# Designing a minibinder against an archease domain

Our target is an archease domain-containing protein from Chloroflexota, and our sequence may represent a single domain of it. The site spans a helix and the neighboring strands and loops, mixing aromatic side chains, charged groups and exposed backbone.

Here is the target: MISELAGYREVEHTADWELEVWATDMPGLLEQAARGMSLLSGMKLFPEPRLVRSLTLQAFDYETLIVKFLSELLYYAEQEGVGFDKFQLNMDGYDLQAELEGAPLASLDKEIKAVTFHRLAVHQTDGKLWMNVVFDV

And here is our starting minibinder, 70 residues long: MKYRLRIQREFYDGLFRGAKKAIKEGNEELLEEVLKIAKKEYEKNREYLADKTFEEALEHIARKFREVAR

The two are predicted to dock like this:
Amino acid sequence: MISELAGYREVEHTADWELEVWATDMPGLLEQAARGMSLLSGMKLFPEPRLVRSLTLQAFDYETLIVKFLSELLYYAEQEGVGFDKFQLNMDGYDLQAELEGAPLASLDKEIKAVTFHRLAVHQTDGKLWMNVVFDV
Amino acid sequence: MKYRLRIQREFYDGLFRGAKKAIKEGNEELLEEVLKIAKKEYEKNREYLADKTFEEALEHIARKFREVAR
Repeated sequence: MISELAGYREVEHTADWELEVWATDMPGLLEQAARGMSLLSGMKLFPEPRLVRSLTLQAFDYETLIVKFLSELLYYAEQEGVGFDKFQLNMDGYDLQAELEGAPLASLDKEIKAVTFHRLAVHQTDGKLWMNVVFDV
Repeated sequence: MKYRLRIQREFYDGLFRGAKKAIKEGNEELLEEVLKIAKKEYEKNREYLADKTFEEALEHIARKFREVAR
């Protein structure tokens, strides 16, 4: 879902993929980053079976949490052949509890090799959180 | 490579766990040890870990350590 309060958009680049992501809080920012990453990779899911995975992550700042969270989604796609399109995210400081709902991957157009720290910084302006995330492809 | 993301996950989990402890404690000696171990493990797994991503992760950790120490 893309709106003034929360969303993502692809940033035009030469070699790597980049998203601009915004939301009103960190759980929202993580969700929009995940949705944007899925769009960039061309993720398609089978309509069923629906499945749920629980994920707990600990980090020492927001940027590390972002990289860990998105990397775990890539790991699920590679290891289990599943992707997610519904997210329930709860945070305590830099600790994340996630309930991820999705389905088996029907297709994935492009492979993302890594989520990078390149110029990654969460900043706040006008009551929103913003970041750019660069993916190595 | 089917193994790339699993190797990245395991490598960065170890690195970030050690960095978190060093940053929380303000322990520069521990941070230096954590980074030394990470560089050794990186060379072992070089074909699976991108040079740019690794260097930027180390730079991020070092920057965070300096911010917390203030």

The binder's first helix runs from the target's E78 and Y75 to its F60, while the third helix faces the target's D61, F117 and H118. Every structure here is a model, and every effect on binding is computed from such models rather than measured. Each round tries one or two swaps on the best design so far, which we call the reference.

## Round 1: F16N

We begin on the binder's first helix, where F16 nestles among the target's F60, T64, K68 and F117. With asparagine there, the design is predicted to bind far worse.

N16 hydrogen-bonds to the target backbone at Q58 and F60 and touches A59, T64 and K68, but no longer reaches F117. Those polar bonds probably cannot repay the loss of a large ring.

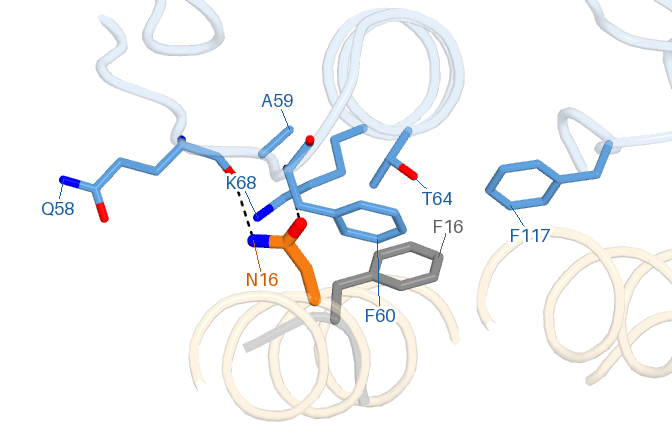
F16N near the target's F60, T64, K68 and F117, with the old side chain gray, the new one orange and target residues blue. Each close-up shows one of several predicted models, with close polar atoms joined by dashes; a bond that most other predictions lack is treated as absent in the text.

## Round 2: L5Y and H60Q

The binder's L5, on the first helix, rests against the target's L74 and E78. Its H60, on the third, hydrogen-bonds to the target's D61 and touches E63 and F117. Swapping in tyrosine and glutamine, respectively, is predicted to be deleterious.

Y5 adds contacts with the target's Y75 and I112, while Q60 keeps D61 and F117 but loses E63. This round alone cannot tell us which swap is responsible.

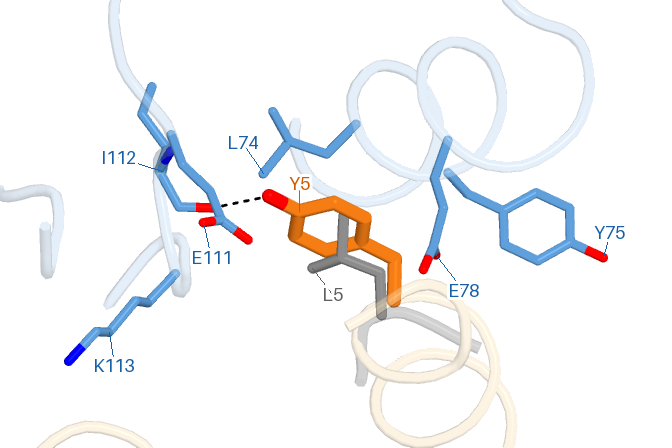
L5Y beside the target's L74, Y75, E78 and I112.

## Round 3: R6L

The binder's R6, on the first helix, leans against the target's Y75. Leucine in its place is predicted to be neutral, so we keep the reference.

L6 meets the same ring, suggesting that this contact depends on the side chain's carbons more than its charge.

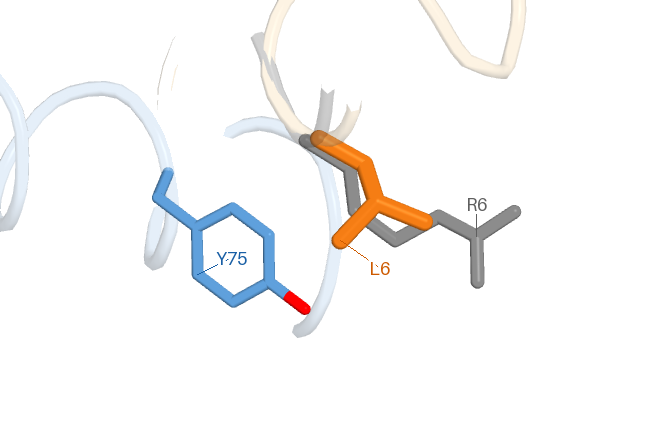
R6L next to the target's Y75.

## Round 4: K2R and R9Q

The binder's K2, in a loop, grazes the target's E78 and Q79. Its R9, on the first helix, lies against the target's Y75 and forms a salt bridge with E72. Together, K2R and R9Q are predicted to be strongly deleterious.

R2 gains a backbone hydrogen bond with the target's Q79. Q9 hydrogen-bonds to E72 but gives up the salt bridge and Y75. That loss is a plausible cause, though neither swap is tested alone.

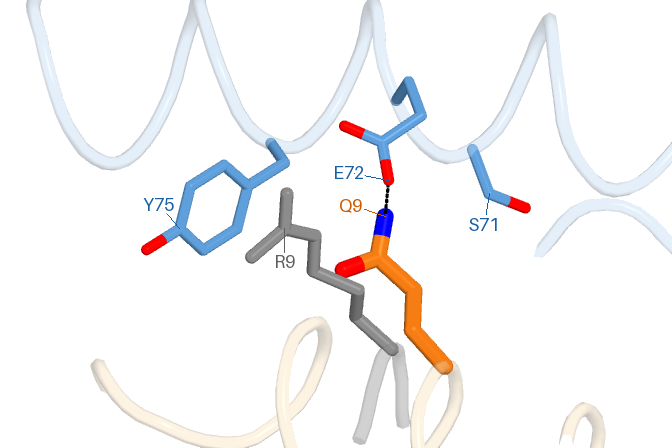
R9Q with the target's S71, E72 and Y75.

## Round 5: E56K

On the third helix, the binder's E56 hydrogen-bonds to both the backbone and side chain of the target's H118. Make it lysine, and the design is predicted to bind much worse.

K56 touches the target's F117 and H118, but the hydrogen bonds disappear. The likely reason is that a carboxylate can accept hydrogen bonds, while lysine's charged tip can only donate them.

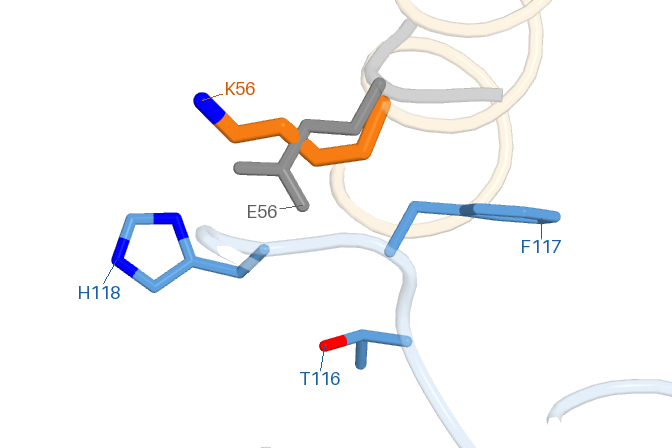
E56K beside the target's T116, F117 and H118.

## Round 6: L5Y

Now we try tyrosine alone in place of the binder's L5, which contacts the target's L74 and E78. The swap is predicted to be neutral, and leucine stays.

Y5 again reaches the target's Y75 and hydrogen-bonds to the backbone of I112, so extra contacts need not bring a gain. By inference, the setback in round 2 points to H60Q.

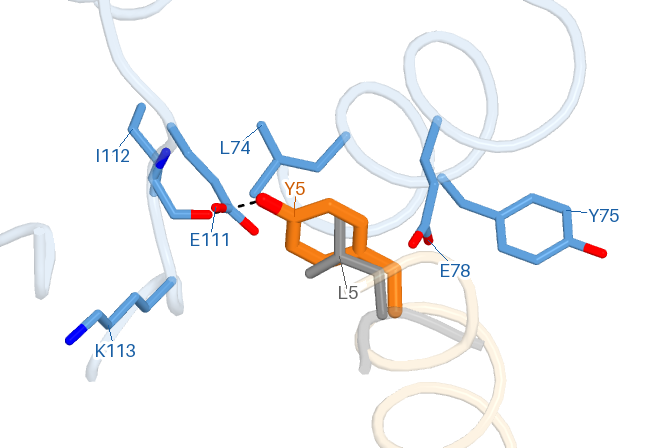
L5Y among the target's L74, Y75, E78 and I112.

## Round 7: K52M and I61E

Both positions lie on the binder's third helix, where K52 touches the target's H118 and I61 just brushes F60. With methionine at 52 and glutamate at 61, the design is predicted to bind far worse.

The modelling yields no reliable arrangement of the complex, so we have no new contacts to read. A charge beside the target's F60 may be costly, but we cannot separate the swaps.

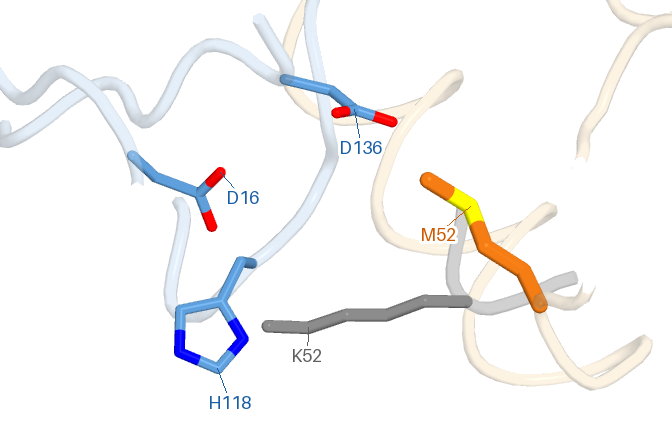
K52M, with the variant superimposed on the reference pose, near the target's D16, H118 and D136.

## Round 8: H60R

We return to the binder's H60, which bonds to the target's D61 and sits against E63 and F117. Arginine here is predicted to be highly deleterious.

Yet R60 makes salt bridges with the target's D61 and E63 and a hydrogen bond to the backbone of L120. Elsewhere, the binder's R4 and K64 lose some packing. The contacts don't readily explain so large a drop; perhaps the compact histidine ring simply fits better.

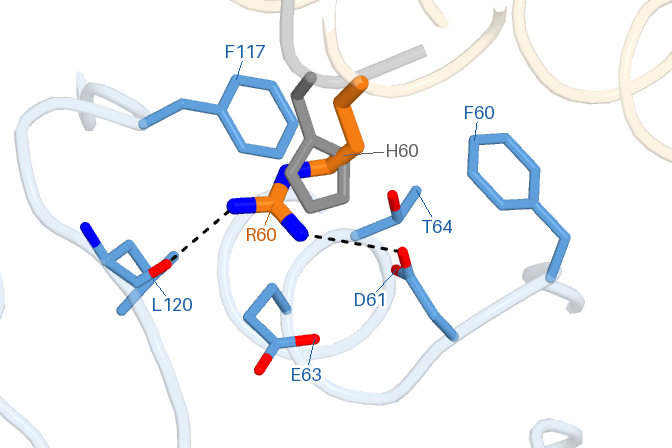
H60R amid the target's D61, E63, F117 and L120.

## Round 9: A57M and K64N

On the third helix, the binder's A57 meets the target's F117, and its K64 lies along the target's F60 and D61. A design carrying A57M and K64N is predicted to bind much worse.

M57 still contacts F117, while N64 keeps F60 and hydrogen-bonds to D61. Crowding at 57 or the lost charge at 64 could be responsible, but the contacts don't settle it.

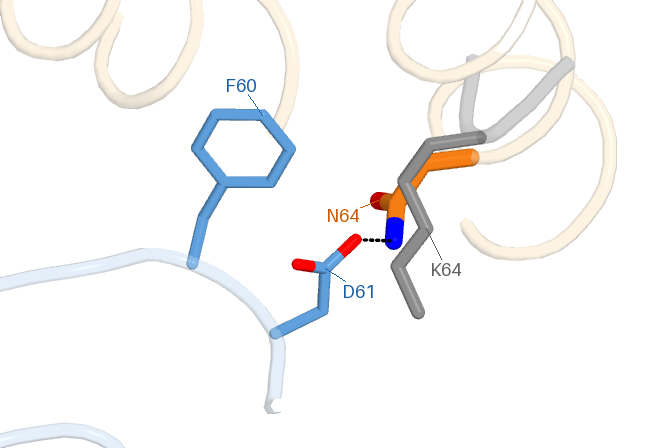
K64N facing the target's F60 and D61.

## Round 10: F16R

Next, arginine replaces the binder's F16, the ring surrounded by the target's F60, T64, K68 and F117. This is predicted to be strongly deleterious.

No trustworthy pose emerges. Presumably a flexible, positive side chain is a poor substitute for a ring between aromatic neighbors, especially near the target's K68.

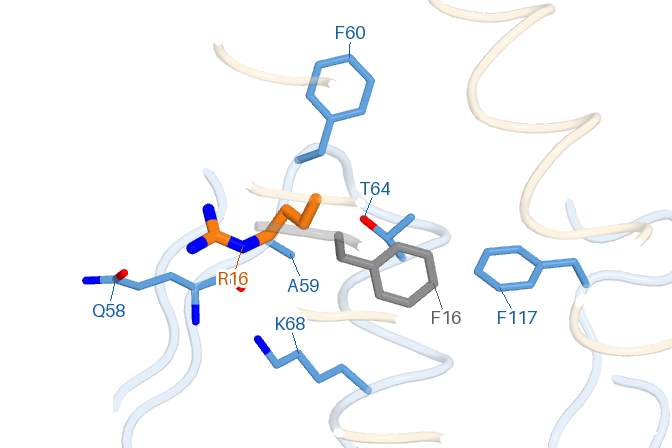
F16R with the target's F60, T64, K68 and F117.

## Round 11: K64Y

The binder's K64, lying against the target's F60 and D61, now becomes tyrosine. The variant is predicted to bind worse.

Y64 keeps both neighbors and hydrogen-bonds to the backbone of F60, but the binder's F16 and A19 lose touch with that target residue. Disturbed packing may contribute, as may removing a positive charge beside D61, which K64N also did.

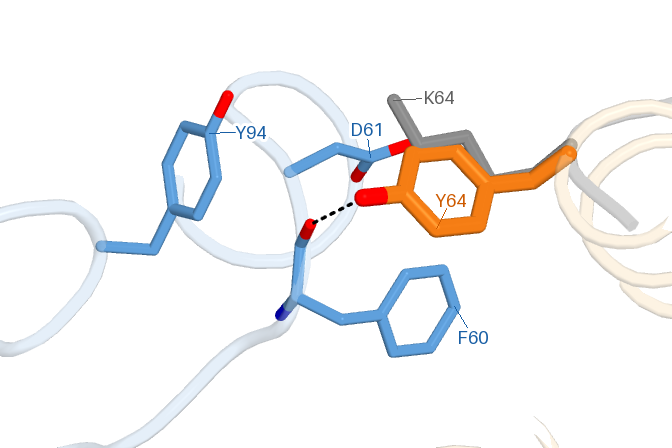
K64Y near the target's F60, D61 and Y94.

## Round 12: E56M

What about methionine for the binder's E56, the hydrogen-bonding partner of the target's H118? It is predicted to be deleterious, though less so than lysine.

M56 spreads across the target's T116, F117 and H118 without hydrogen-bonding. Both replacements lose the same bonds, which suggests that packing cannot stand in for them.

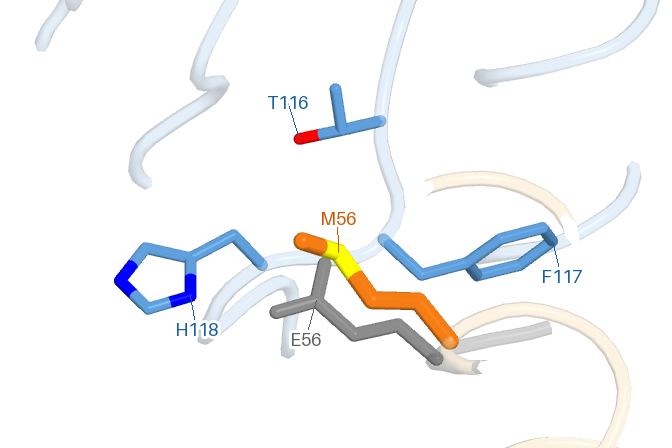
E56M alongside the target's T116, F117 and H118.

## Round 13: F16A

Alanine now takes the place of the binder's F16, amid the target's F60, T64, K68 and F117. This design is predicted to bind far worse.

A16 hardly reaches the target. The binder's Y12 picks up contacts with the target's V67 and F117, apparently without making up for the missing ring.

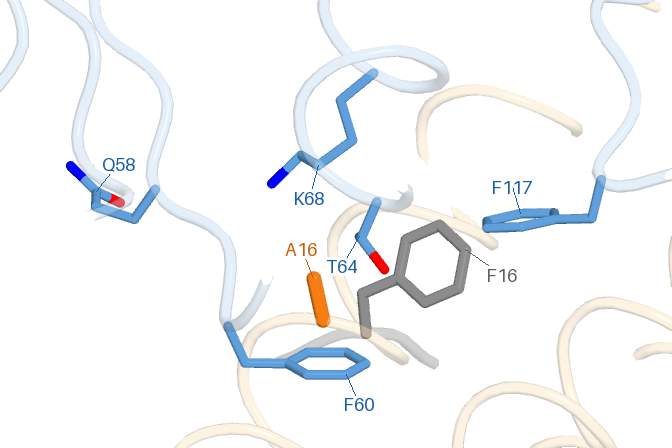
F16A opposite the target's F60, T64, K68 and F117.

## Round 14: F16Y and K20R

On the first helix, the binder's F16 touches the target's F60, T64, K68 and F117, and its K20, one turn along, also touches F60. With tyrosine at 16 and arginine at 20, the design is predicted to bind better, and it becomes our reference.

Y16 keeps the target's T64, K68 and F117. R20 stretches over Q58, A59 and F60, hydrogen-bonds to the backbone of A59 and forms a salt bridge with D95. Keeping a ring while extending the interface plausibly helps, but the credit belongs to the pair.

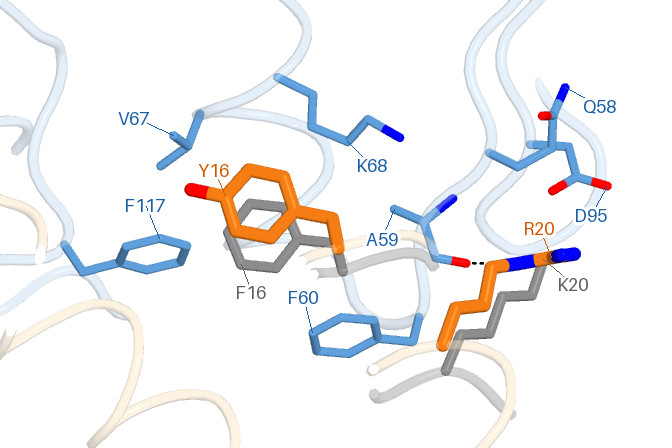
F16Y and K20R with the target's Q58, A59, F60, K68, D95 and F117.

## Round 15: L5Q

In this reference, the binder's L5 rests only on the target's E78. Swapping it for glutamine is predicted to be beneficial, so we carry L5Q forward with F16Y and K20R.

Q5 contacts the target's L74, Y75 and E78, bonds to E78 through its own backbone, and hydrogen-bonds to the target backbone at I112 and K113. Tyrosine, on the earlier reference, made similar contacts but lacked the K113 bond. An amide both donates and accepts, which likely suits this exposed backbone.

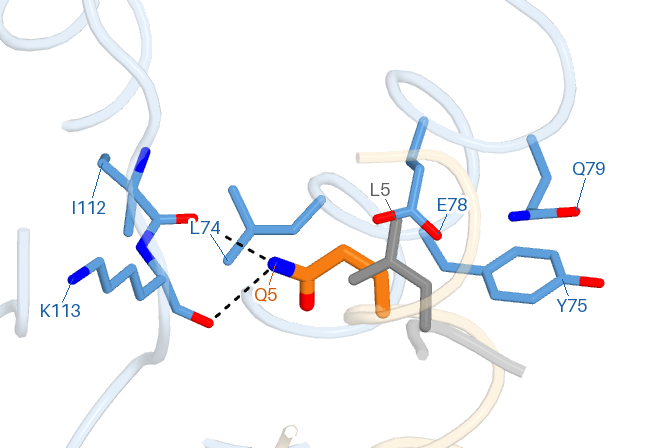
L5Q among the target's L74, Y75, E78, I112 and K113.

## Round 16: H60E

The binder's H60 still bonds to the target's D61 and touches E63 and F117. With glutamate there, the design is predicted to bind far worse than the reference.

E60 makes no lasting contact with the target, probably because the acidic D61 and E63 repel it.

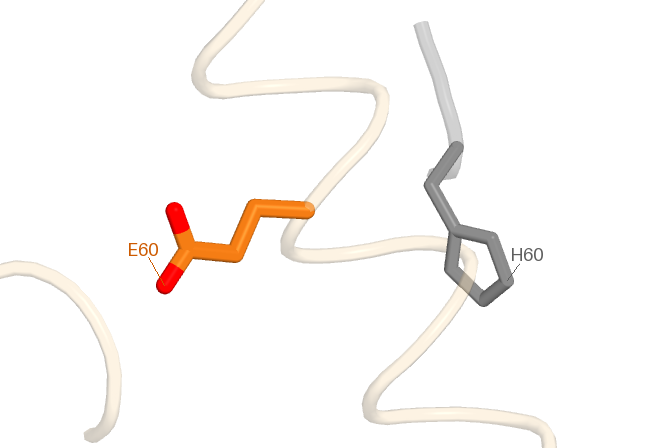
H60E, with the old binder superimposed on the new pose and no target residue near enough to draw.

## Round 17: K39R

The binder's K39 sits on the second helix, without any consistent target contact. Arginine is predicted to be neutral, and the reference stands.

R39 finds no stable partner on the target either, as we might expect of a conservative swap outside the interface.

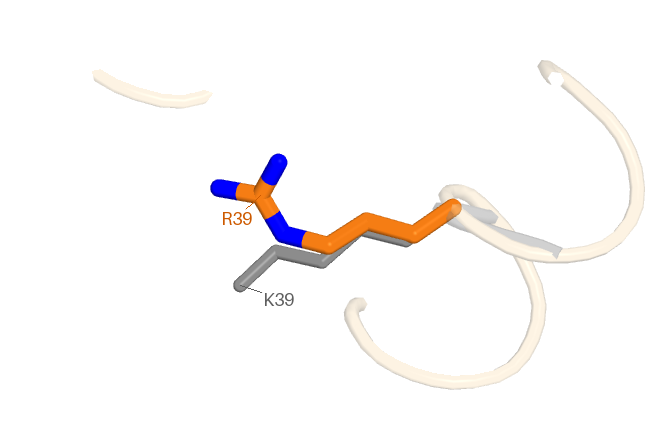
K39R, with no target residue close enough to show.

## What this target wants

The best design is the one from round 15, carrying L5Q, F16Y and K20R. It is predicted to bind far better than the start, and its interface is modelled with confidence.

Here is its sequence: MKYRQRIQREFYDGLYRGARKAIKEGNEELLEEVLKIAKKEYEKNREYLADKTFEEALEHIARKFREVAR

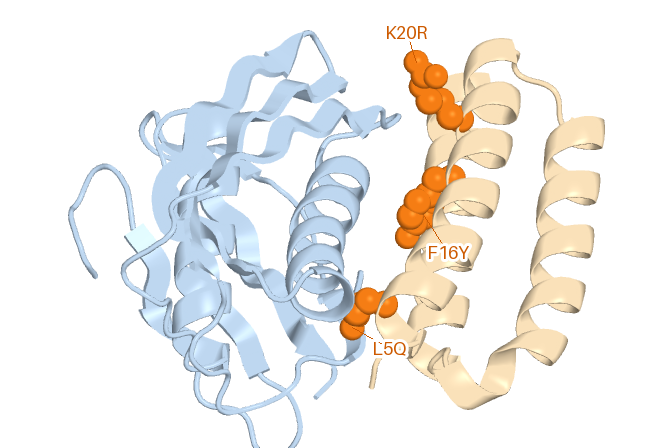
The whole final complex, with the target pale blue, the binder pale orange and the swapped side chains Q5, Y16 and R20 as orange spheres.

On the binder's first helix, the predictions favor glutamine at 5, to bond with the target backbone at I112 and K113, and an aromatic ring at 16, against the target's T64, K68 and F117. Tyrosine there is favored together with arginine at 20, which covers the target's Q58 to F60, although its salt bridge with D95 is absent from the final model. Arginine at 9, opposite the target's E72, looks worth keeping, on the evidence of a paired swap. Position 6 tolerates leucine.

On the third helix, the predictions favor what we started with: glutamate at 56 to hydrogen-bond with the target's H118, histidine at 60 among the target's D61, E63 and F117, and lysine at 64 along the target's F60 and D61.

They argue against small or charged replacements for the ring at 16, giving up the hydrogen bonds at 56, tyrosine at 64, and either glutamate or arginine at 60, even when the swap brings new contacts.